Target, a transcriptional regulator from Cupriavidus: MNTPLNQSALASAVDALGGLSKAATALNVTTNRLANWLKRGVPAERCPDIEAATGVPCEVLRPDVNWQVLRRIPTHVHSNGELQQSVVSGDER

Starting binder, a nanobody (VHH): QVQLVETGGGLVQTGGSLRLSCKASGRSFVAYDMGWFRQAPGKERDFVAKISQRSGSTTYADSVKGRFTISRDNASNMVYLLMNNLKPEDTAVYYCAAQPAYLNLPMRPENVRYWGQGTQVTVSS

Modelled complex:
Amino acid sequence: MNTPLNQSALASAVDALGGLSKAATALNVTTNRLANWLKRGVPAERCPDIEAATGVPCEVLRPDVNWQVLRRIPTHVHSNGELQQSVVSGDER
Amino acid sequence: QVQLVETGGGLVQTGGSLRLSCKASGRSFVAYDMGWFRQAPGKERDFVAKISQRSGSTTYADSVKGRFTISRDNASNMVYLLMNNLKPEDTAVYYCAAQPAYLNLPMRPENVRYWGQGTQVTVSS
């Protein structure tokens, strides 16, 4: 993804970490790879690690990925769409 | 994940001073703007102070400007709030807060990712 909003959030996180070189060190990647991610987007498989390191949610880094399917939400009933879950906050959140 | 633990609260007379400390444990402390909020009984948590990760710049609530100083030490993962010239209205539970620095926004409760458990400050007349 070349110019999506996720580049803006990642760029802000890079700036907060002290610039490209310091951010690359903090994220344990090369500066070239990080620069490429700033231009083209973070690979989906790396988004959880980047979220843990920067606080930028996966949903912001890659809004095109269905993160809800990847996260399991415990429920007390068999999921068939007819009965709502307890949680959490109830939420599509 | 980040855990935040506050220390340094206590009882002090009007005009006195205290220094609160917040120890952050876990990874990525440097990815967070750090701050302090306070909550008096029956009131909302109110912003006190923020220190930015980017520049080390600080922001204070008007009620504490000139009396309180926030600082951070990234080598030790510590945040401090030096409180001088304390007044009875400063009595509250003080909470350390961590907000993702990428947001580049004023620190607000809805944007805080991690809270400490709080430390009581009581200022007697």

The site is mostly helical and rich in small or nonpolar residues. It spans target residues Ala9 to Leu17, Ala23 to Asn28 and Glu51 to Pro57, with Asn28 and Gly55 to Pro57 in loops. Numbering is sequential along each chain and follows no antibody scheme.

At the start, the binder's CDR1 rests Ser28 on target Ala53 and Ala31 on target Thr54. Arg54 in CDR2 reaches target Ser12, Asp15 and Ala16, while Pro100 and Tyr102 in CDR3 meet at target Gly55. All structures and outcomes here are computed predictions, untested by experiment. Each candidate mutates the binder and is compared with the reference, the best design so far.

## Candidate 1: positions 32 and 102

Tyr32 to Asn with Tyr102 to Ser is strongly disfavored by the calculation, and no reliable pose emerges. In the reference, Tyr32 only grazes target Gly55. Tyr102 lies across target Ala9, Ser12, Ala13, Gly55, Val56 and Pro57, and its backbone hydrogen-bonds to Ser12. Serine could cover little of that surface, a plausible cause, although the two mutations cannot be separated.

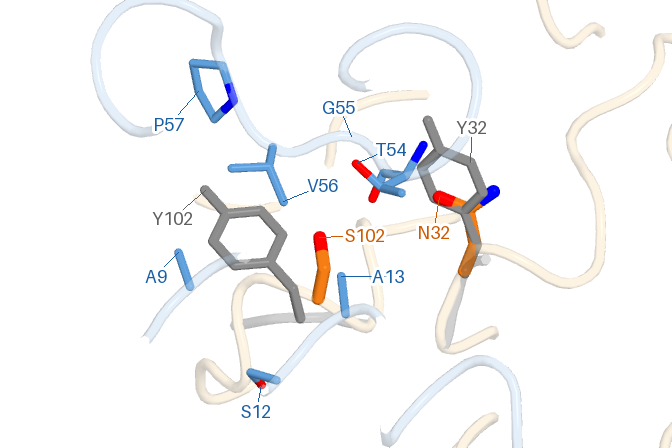
Tyr32 to Asn and Tyr102 to Ser on the earlier pose, with old side chains gray, new ones orange and target residues, including Ser12 and Gly55, blue. In every panel, a dashed line is a polar contact in that particular model; the text follows the consensus of the predictions, so the two can differ.

## Candidate 2: position 31

Ala31 to Phe is favored by the calculation and becomes the reference. Alanine touches only target Thr54, whereas the ring also reaches Ala13, Leu17, Ala26, Leu27 and Ala53. It appears to fill a hydrophobic hollow between the target's helices. Binder Val30 gains contact with target Leu17, while Ser28 loses a hydrogen bond to the target's Ala53 backbone.

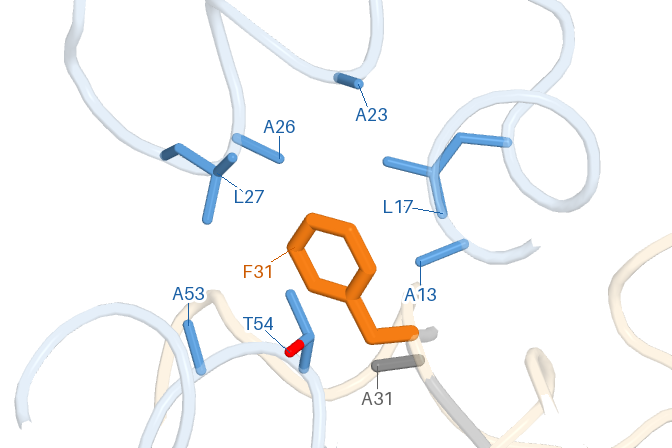
Ala31 to Phe among target Ala13, Leu17, Leu27 and Thr54.

## Candidate 3: positions 32 and 54

The calculation strongly disfavors Tyr32 to Met together with Arg54 to Leu, leaving the binder's placement uncertain. Tyr32 only brushes the target in the reference, but Arg54 forms a salt bridge with target Asp15, hydrogen-bonds to Ser12 and rests on Ala16. Leucine can make neither polar interaction, though losing the ring at position 32 may also contribute.

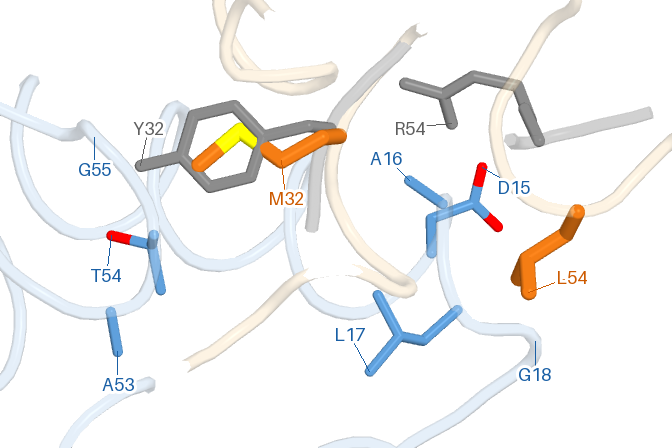
Tyr32 to Met and Arg54 to Leu, overlaid on the earlier pose near target Asp15, Ala16 and Thr54.

## Candidate 4: position 32

Tyr32 to Gln is disfavored. Tyrosine skims target Ala52 to Gly55, while glutamine finds no lasting contact and the pose shifts. Binder Gln53 gains hydrogen bonds to target Ser12, and Phe31 trades target Ala26 for Ala16, but Ser28 and Val30 lose their packing. Despite its light contact, the ring at position 32 may help seat CDR1.

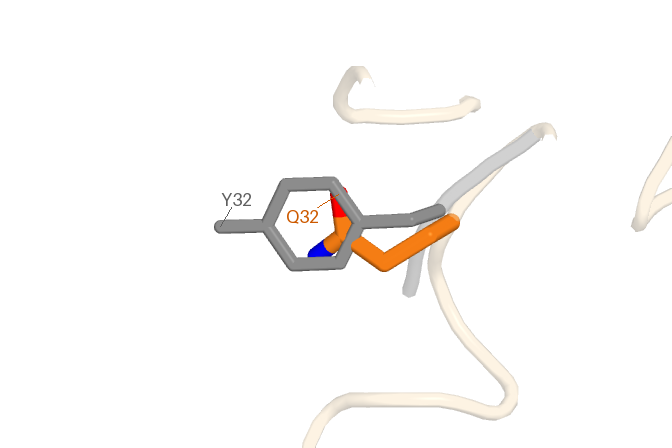
Tyr32 to Gln, with the old binder laid onto the new pose and no target residue close enough to draw.

## Candidate 5: position 54

Arg54 to Glu is heavily disfavored by the calculation, with no dependable pose. The mutation replaces the positive partner of target Asp15 with a negative charge. Repulsion in place of a salt bridge is the likely explanation, perhaps compounded by losing the hydrogen bond to target Ser12.

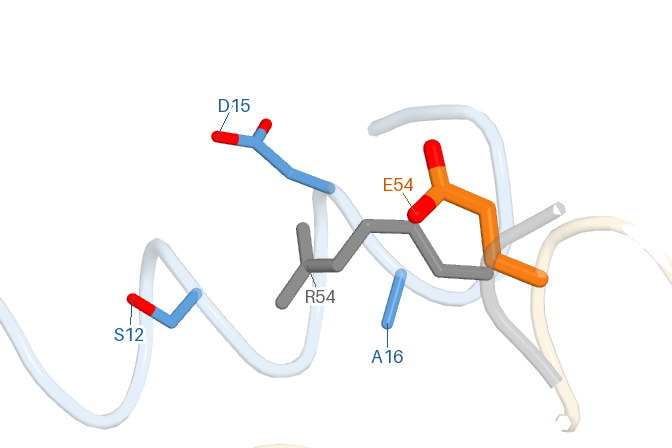
Arg54 to Glu beside target Ser12, Asp15 and Ala16.

## Candidate 6: positions 28 and 54

Combining Ser28 to Pro with Arg54 to Lys is disfavored. Lysine keeps the contacts with target Asp15 and Ala16 but lacks arginine's hydrogen bond to Ser12, and binder Tyr102 loses its bond to that serine too. Proline gives up the packing on target Ala53, although neighboring binder Arg27 now reaches Ala52 and Ala53. Either mutation could carry the cost, but the surviving pose suggests that positive charge matters at position 54.

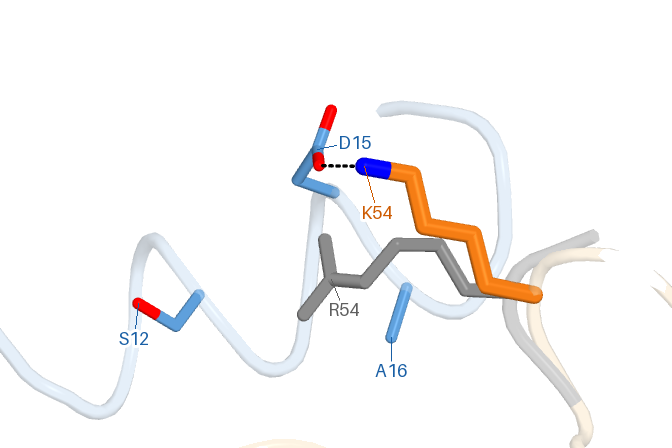
Arg54 to Lys near target Ser12, Asp15 and Ala16.

## Candidate 7: positions 28 and 32

The calculation favors Ser28 to Thr with Tyr32 to Phe, and both enter the reference. Threonine rests on target Ala53 as serine does. Phenylalanine packs against target Ala53 and Thr54, which tyrosine only skims, perhaps because a ring without a hydroxyl settles more easily there. The pose shifts, bringing binder Phe31 to target Ala23 and binder Arg113 to target Glu51. This comparison cannot apportion the gain.

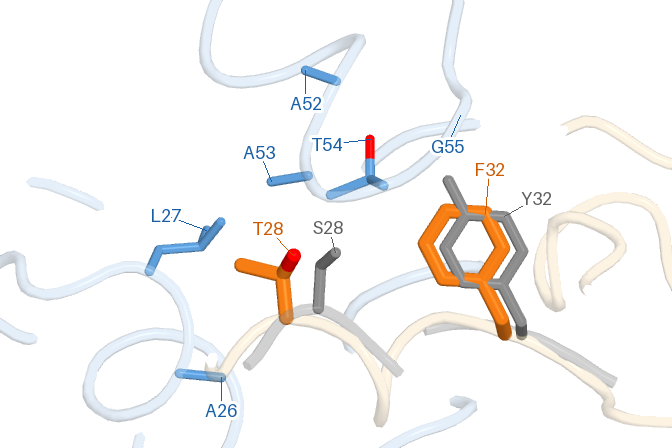
Ser28 to Thr and Tyr32 to Phe near target Ala52, Ala53 and Thr54.

## Candidate 8: position 31

Returning Phe31 to Ala is disfavored by the calculation. Of the ring's broad contact with the target's hollow, only Leu17 remains. Binder Arg27 also leaves target Asn28, and Arg113 leaves target Glu51. The result supports the idea that Phe31 anchors the surrounding interface.

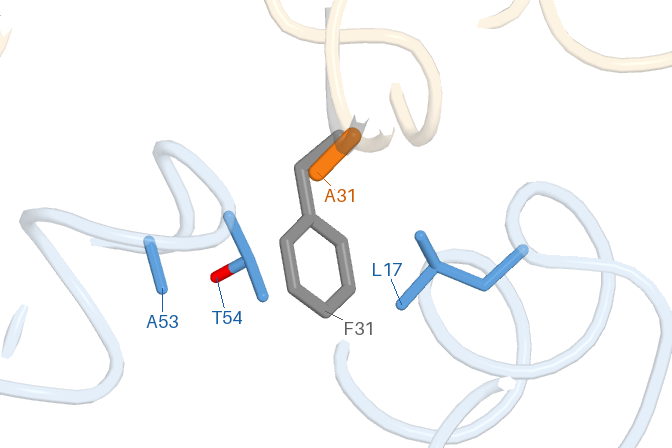
Phe31 to Ala near target Leu17, Ala53 and Thr54, with the old binder laid onto the new pose.

## Candidate 9: position 100

Pro100 to Ser is strongly disfavored, and the binder can no longer be placed with confidence. In the reference, proline lies against target Gly55, where the absence of a side chain allows a close approach. That small contact hardly explains so large an effect. Proline's restricted backbone may also hold CDR3 in shape.

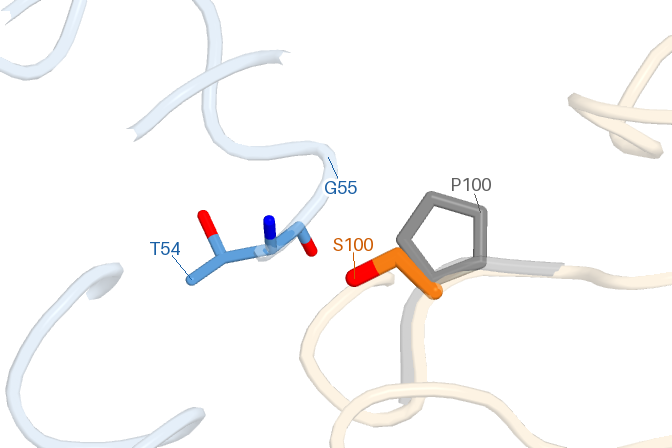
Pro100 to Ser, overlaid on the earlier pose beside target Thr54 and Gly55.

## Candidate 10: positions 31 and 113

With Phe31 to Val and Arg113 to Pro, the candidate is sharply disfavored and has no credible pose. Valine is too short to span the hollow as phenylalanine does. Proline removes the CDR3 salt bridge to target Glu51 and may distort that loop. Either change could be responsible.

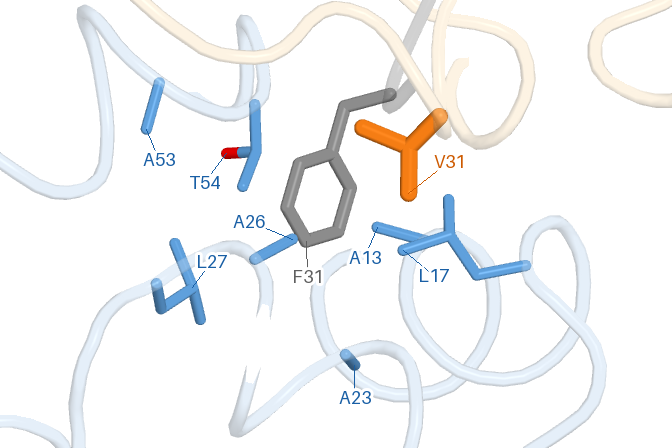
Phe31 to Val on the earlier pose, facing target Leu17, Leu27 and Thr54.

## Candidate 11: position 31

The calculation strongly disfavors Phe31 to Ile, again giving no reliable pose. Isoleucine is hydrophobic, so that property alone does not reproduce the ring's fit against target Ala13, Leu17 and Leu27. Nor is lost bulk the whole explanation, since the smaller alanine keeps a pose. Isoleucine and valine both branch next to the backbone, which may suit this spot poorly.

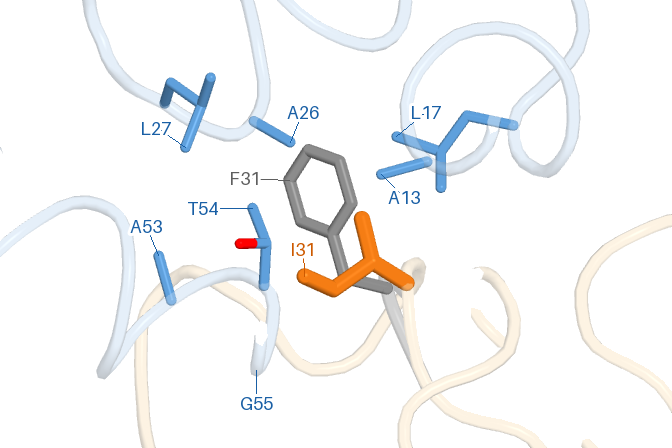
Phe31 to Ile on the earlier pose, among target Ala13, Leu17, Leu27 and Thr54.

## Candidate 12: positions 54 and 114

Arg54 to Leu paired with Tyr114 to Ile is heavily disfavored, and the pose becomes uncertain. Leucine cannot pair with target Asp15, and isoleucine has no hydroxyl to continue the hydrogen bond from CDR3 to the target's Ala52 backbone. The outcome fits a need for positive charge at position 54, but leaves the importance of Tyr114 open.

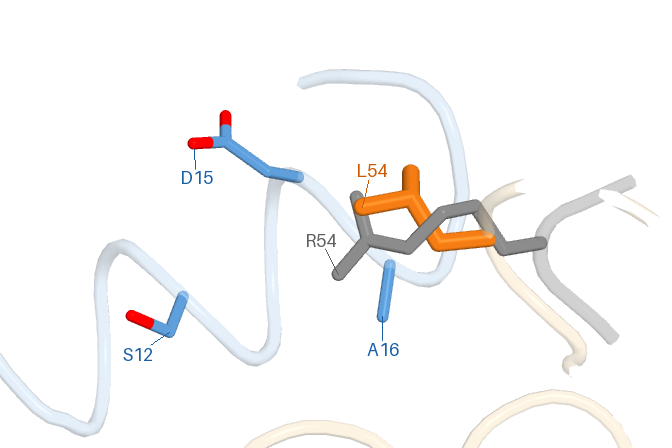
Arg54 to Leu beside target Ser12, Asp15 and Ala16.

## Candidate 13: positions 100 and 102

Pro100 to Val with Tyr102 to Leu is strongly disfavored by the calculation, which finds no trustworthy placement. Both new residues are nonpolar, but valine lacks proline's backbone constraint, and leucine lacks the flat face that tyrosine lays across target Ala9, Ser12, Ala13, Gly55 and Val56. Given candidate 9, losing proline might be enough by itself.

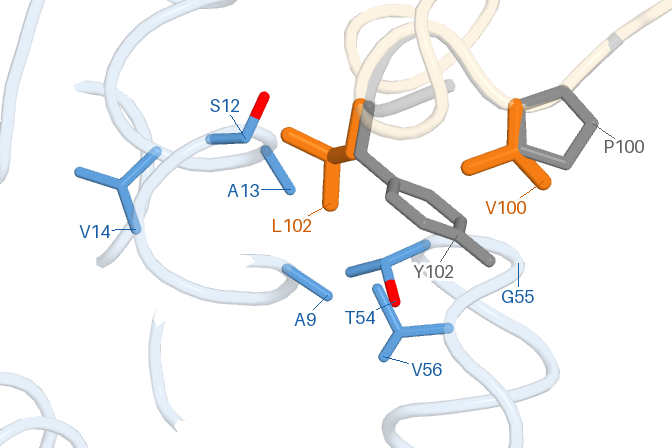
Pro100 to Val and Tyr102 to Leu on the earlier pose, near target Ser12, Ala13, Gly55 and Val56.

## Candidate 14: positions 30 and 113

Val30 to Gly together with Arg113 to Phe is favored, and the pair is carried into the reference. Phenylalanine gives up the salt bridge with target Glu51 but packs along Glu51, Ala52 and Gly55. Glycine keeps only a trace of valine's contact with target Leu17. As the pose shifts, binder Phe31 leaves target Ala26 and Tyr102 loses its hydrogen bond to target Ser12. Broader packing at position 113 or a more flexible CDR1 could explain the gain, and neither mutation is tested alone.

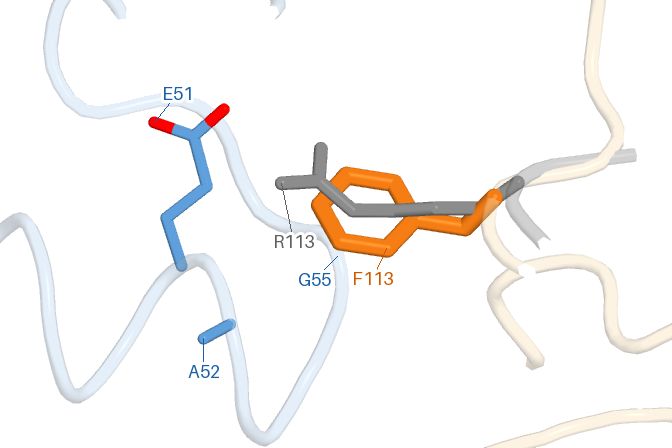
Arg113 to Phe against target Glu51, Ala52 and Gly55.

## Candidate 15: positions 100 and 114

The calculation strongly disfavors Pro100 to Asp with Tyr114 to Arg, and yields no settled pose. Aspartate would put a charge where proline lies against target Gly55, while arginine replaces the tyrosine that hydrogen-bonds to the target's Ala52 backbone. Their effects are entangled, but every replacement of Pro100 tried coincides with loss of the pose.

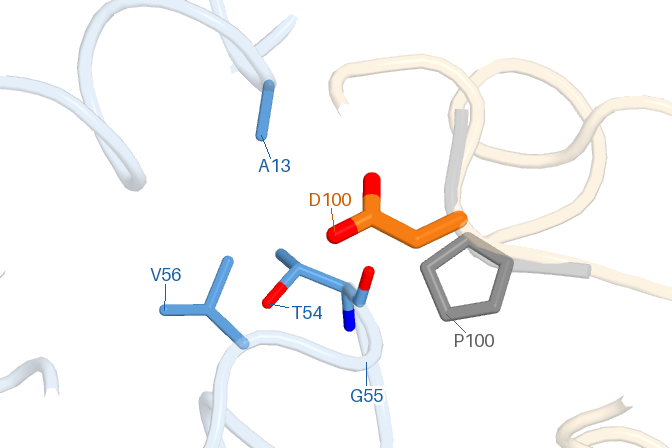
Pro100 to Asp on the earlier pose, near target Thr54, Gly55 and Val56.

## Candidate 16: positions 53 and 101

Gln53 to Ile in CDR2, combined with Ala101 to Tyr in CDR3, is sharply disfavored and leaves no convincing pose. Both original residues only brush target Ala16, and Gln53 also grazes Leu17, so lost contacts do not explain the result. A bulky tyrosine or a branched isoleucine may crowd this target helix.

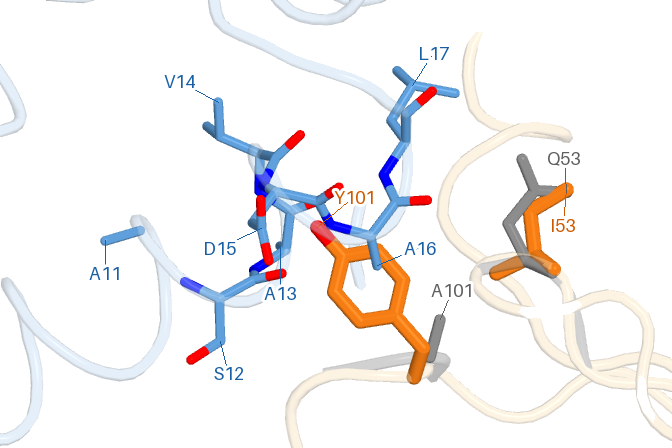
Gln53 to Ile and Ala101 to Tyr on the earlier pose, along target Ala11 to Leu17.

## Candidate 17: position 28

Thr28 to Ser is about neutral in the calculation, so the reference keeps threonine. Both residues rest on target Ala53. Serine adds a hydrogen bond to its backbone, and binder Phe31 regains target Ala26, without clear benefit. This suggests that Phe32 supplies most of the gain in candidate 7, although the background has changed since.

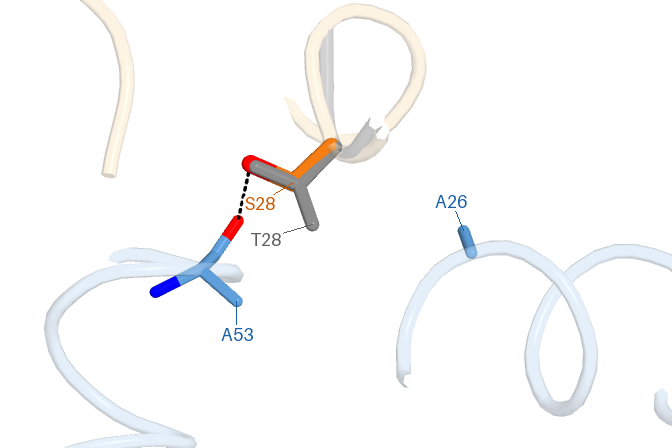
Thr28 to Ser near target Ala26 and Ala53.

## The final design and the target's preferences

The best design is candidate 14: QVQLVETGGGLVQTGGSLRLSCKASGRTFGFFDMGWFRQAPGKERDFVAKISQRSGSTTYADSVKGRFTISRDNASNMVYLLMNNLKPEDTAVYYCAAQPAYLNLPMRPENVFYWGQGTQVTVSS

It carries Ser28 to Thr, Val30 to Gly, Ala31 to Phe, Tyr32 to Phe and Arg113 to Phe. The calculation strongly favors it over the start and predicts its interface with confidence.

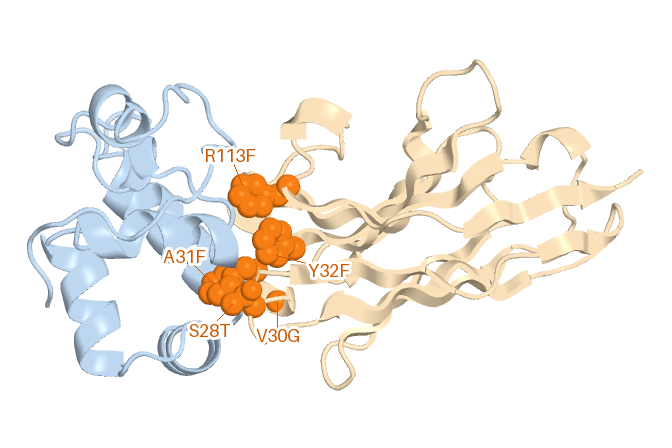
The whole final complex, with the target pale blue, the binder pale orange and side chains that differ from the start as orange spheres.

The predictions favor aromatic rings laid against this target's small, nonpolar residues. The clearest case is binder Phe31, in the hollow lined by target Ala13, Leu17, Ala23, Leu27, Ala53 and Thr54. Beside it they favor Phe32, with serine or threonine at position 28. Binder Tyr102 covers the patch from target Ala9 to Val56, and Phe113, favored together with Gly30, lies along target Glu51, Ala52 and Gly55. The evidence for these two rings comes only from paired mutations, as does that for Tyr114 and its hydrogen bond to target Ala52.

The predictions also favor a positive residue, best supported as arginine, at binder position 54 opposite target Asp15, and proline at position 100 against target Gly55. They argue against small or branched side chains at 31, glutamine at 32, acidic or nonpolar residues at 54, replacing Pro100, and combining Ile53 with Tyr101.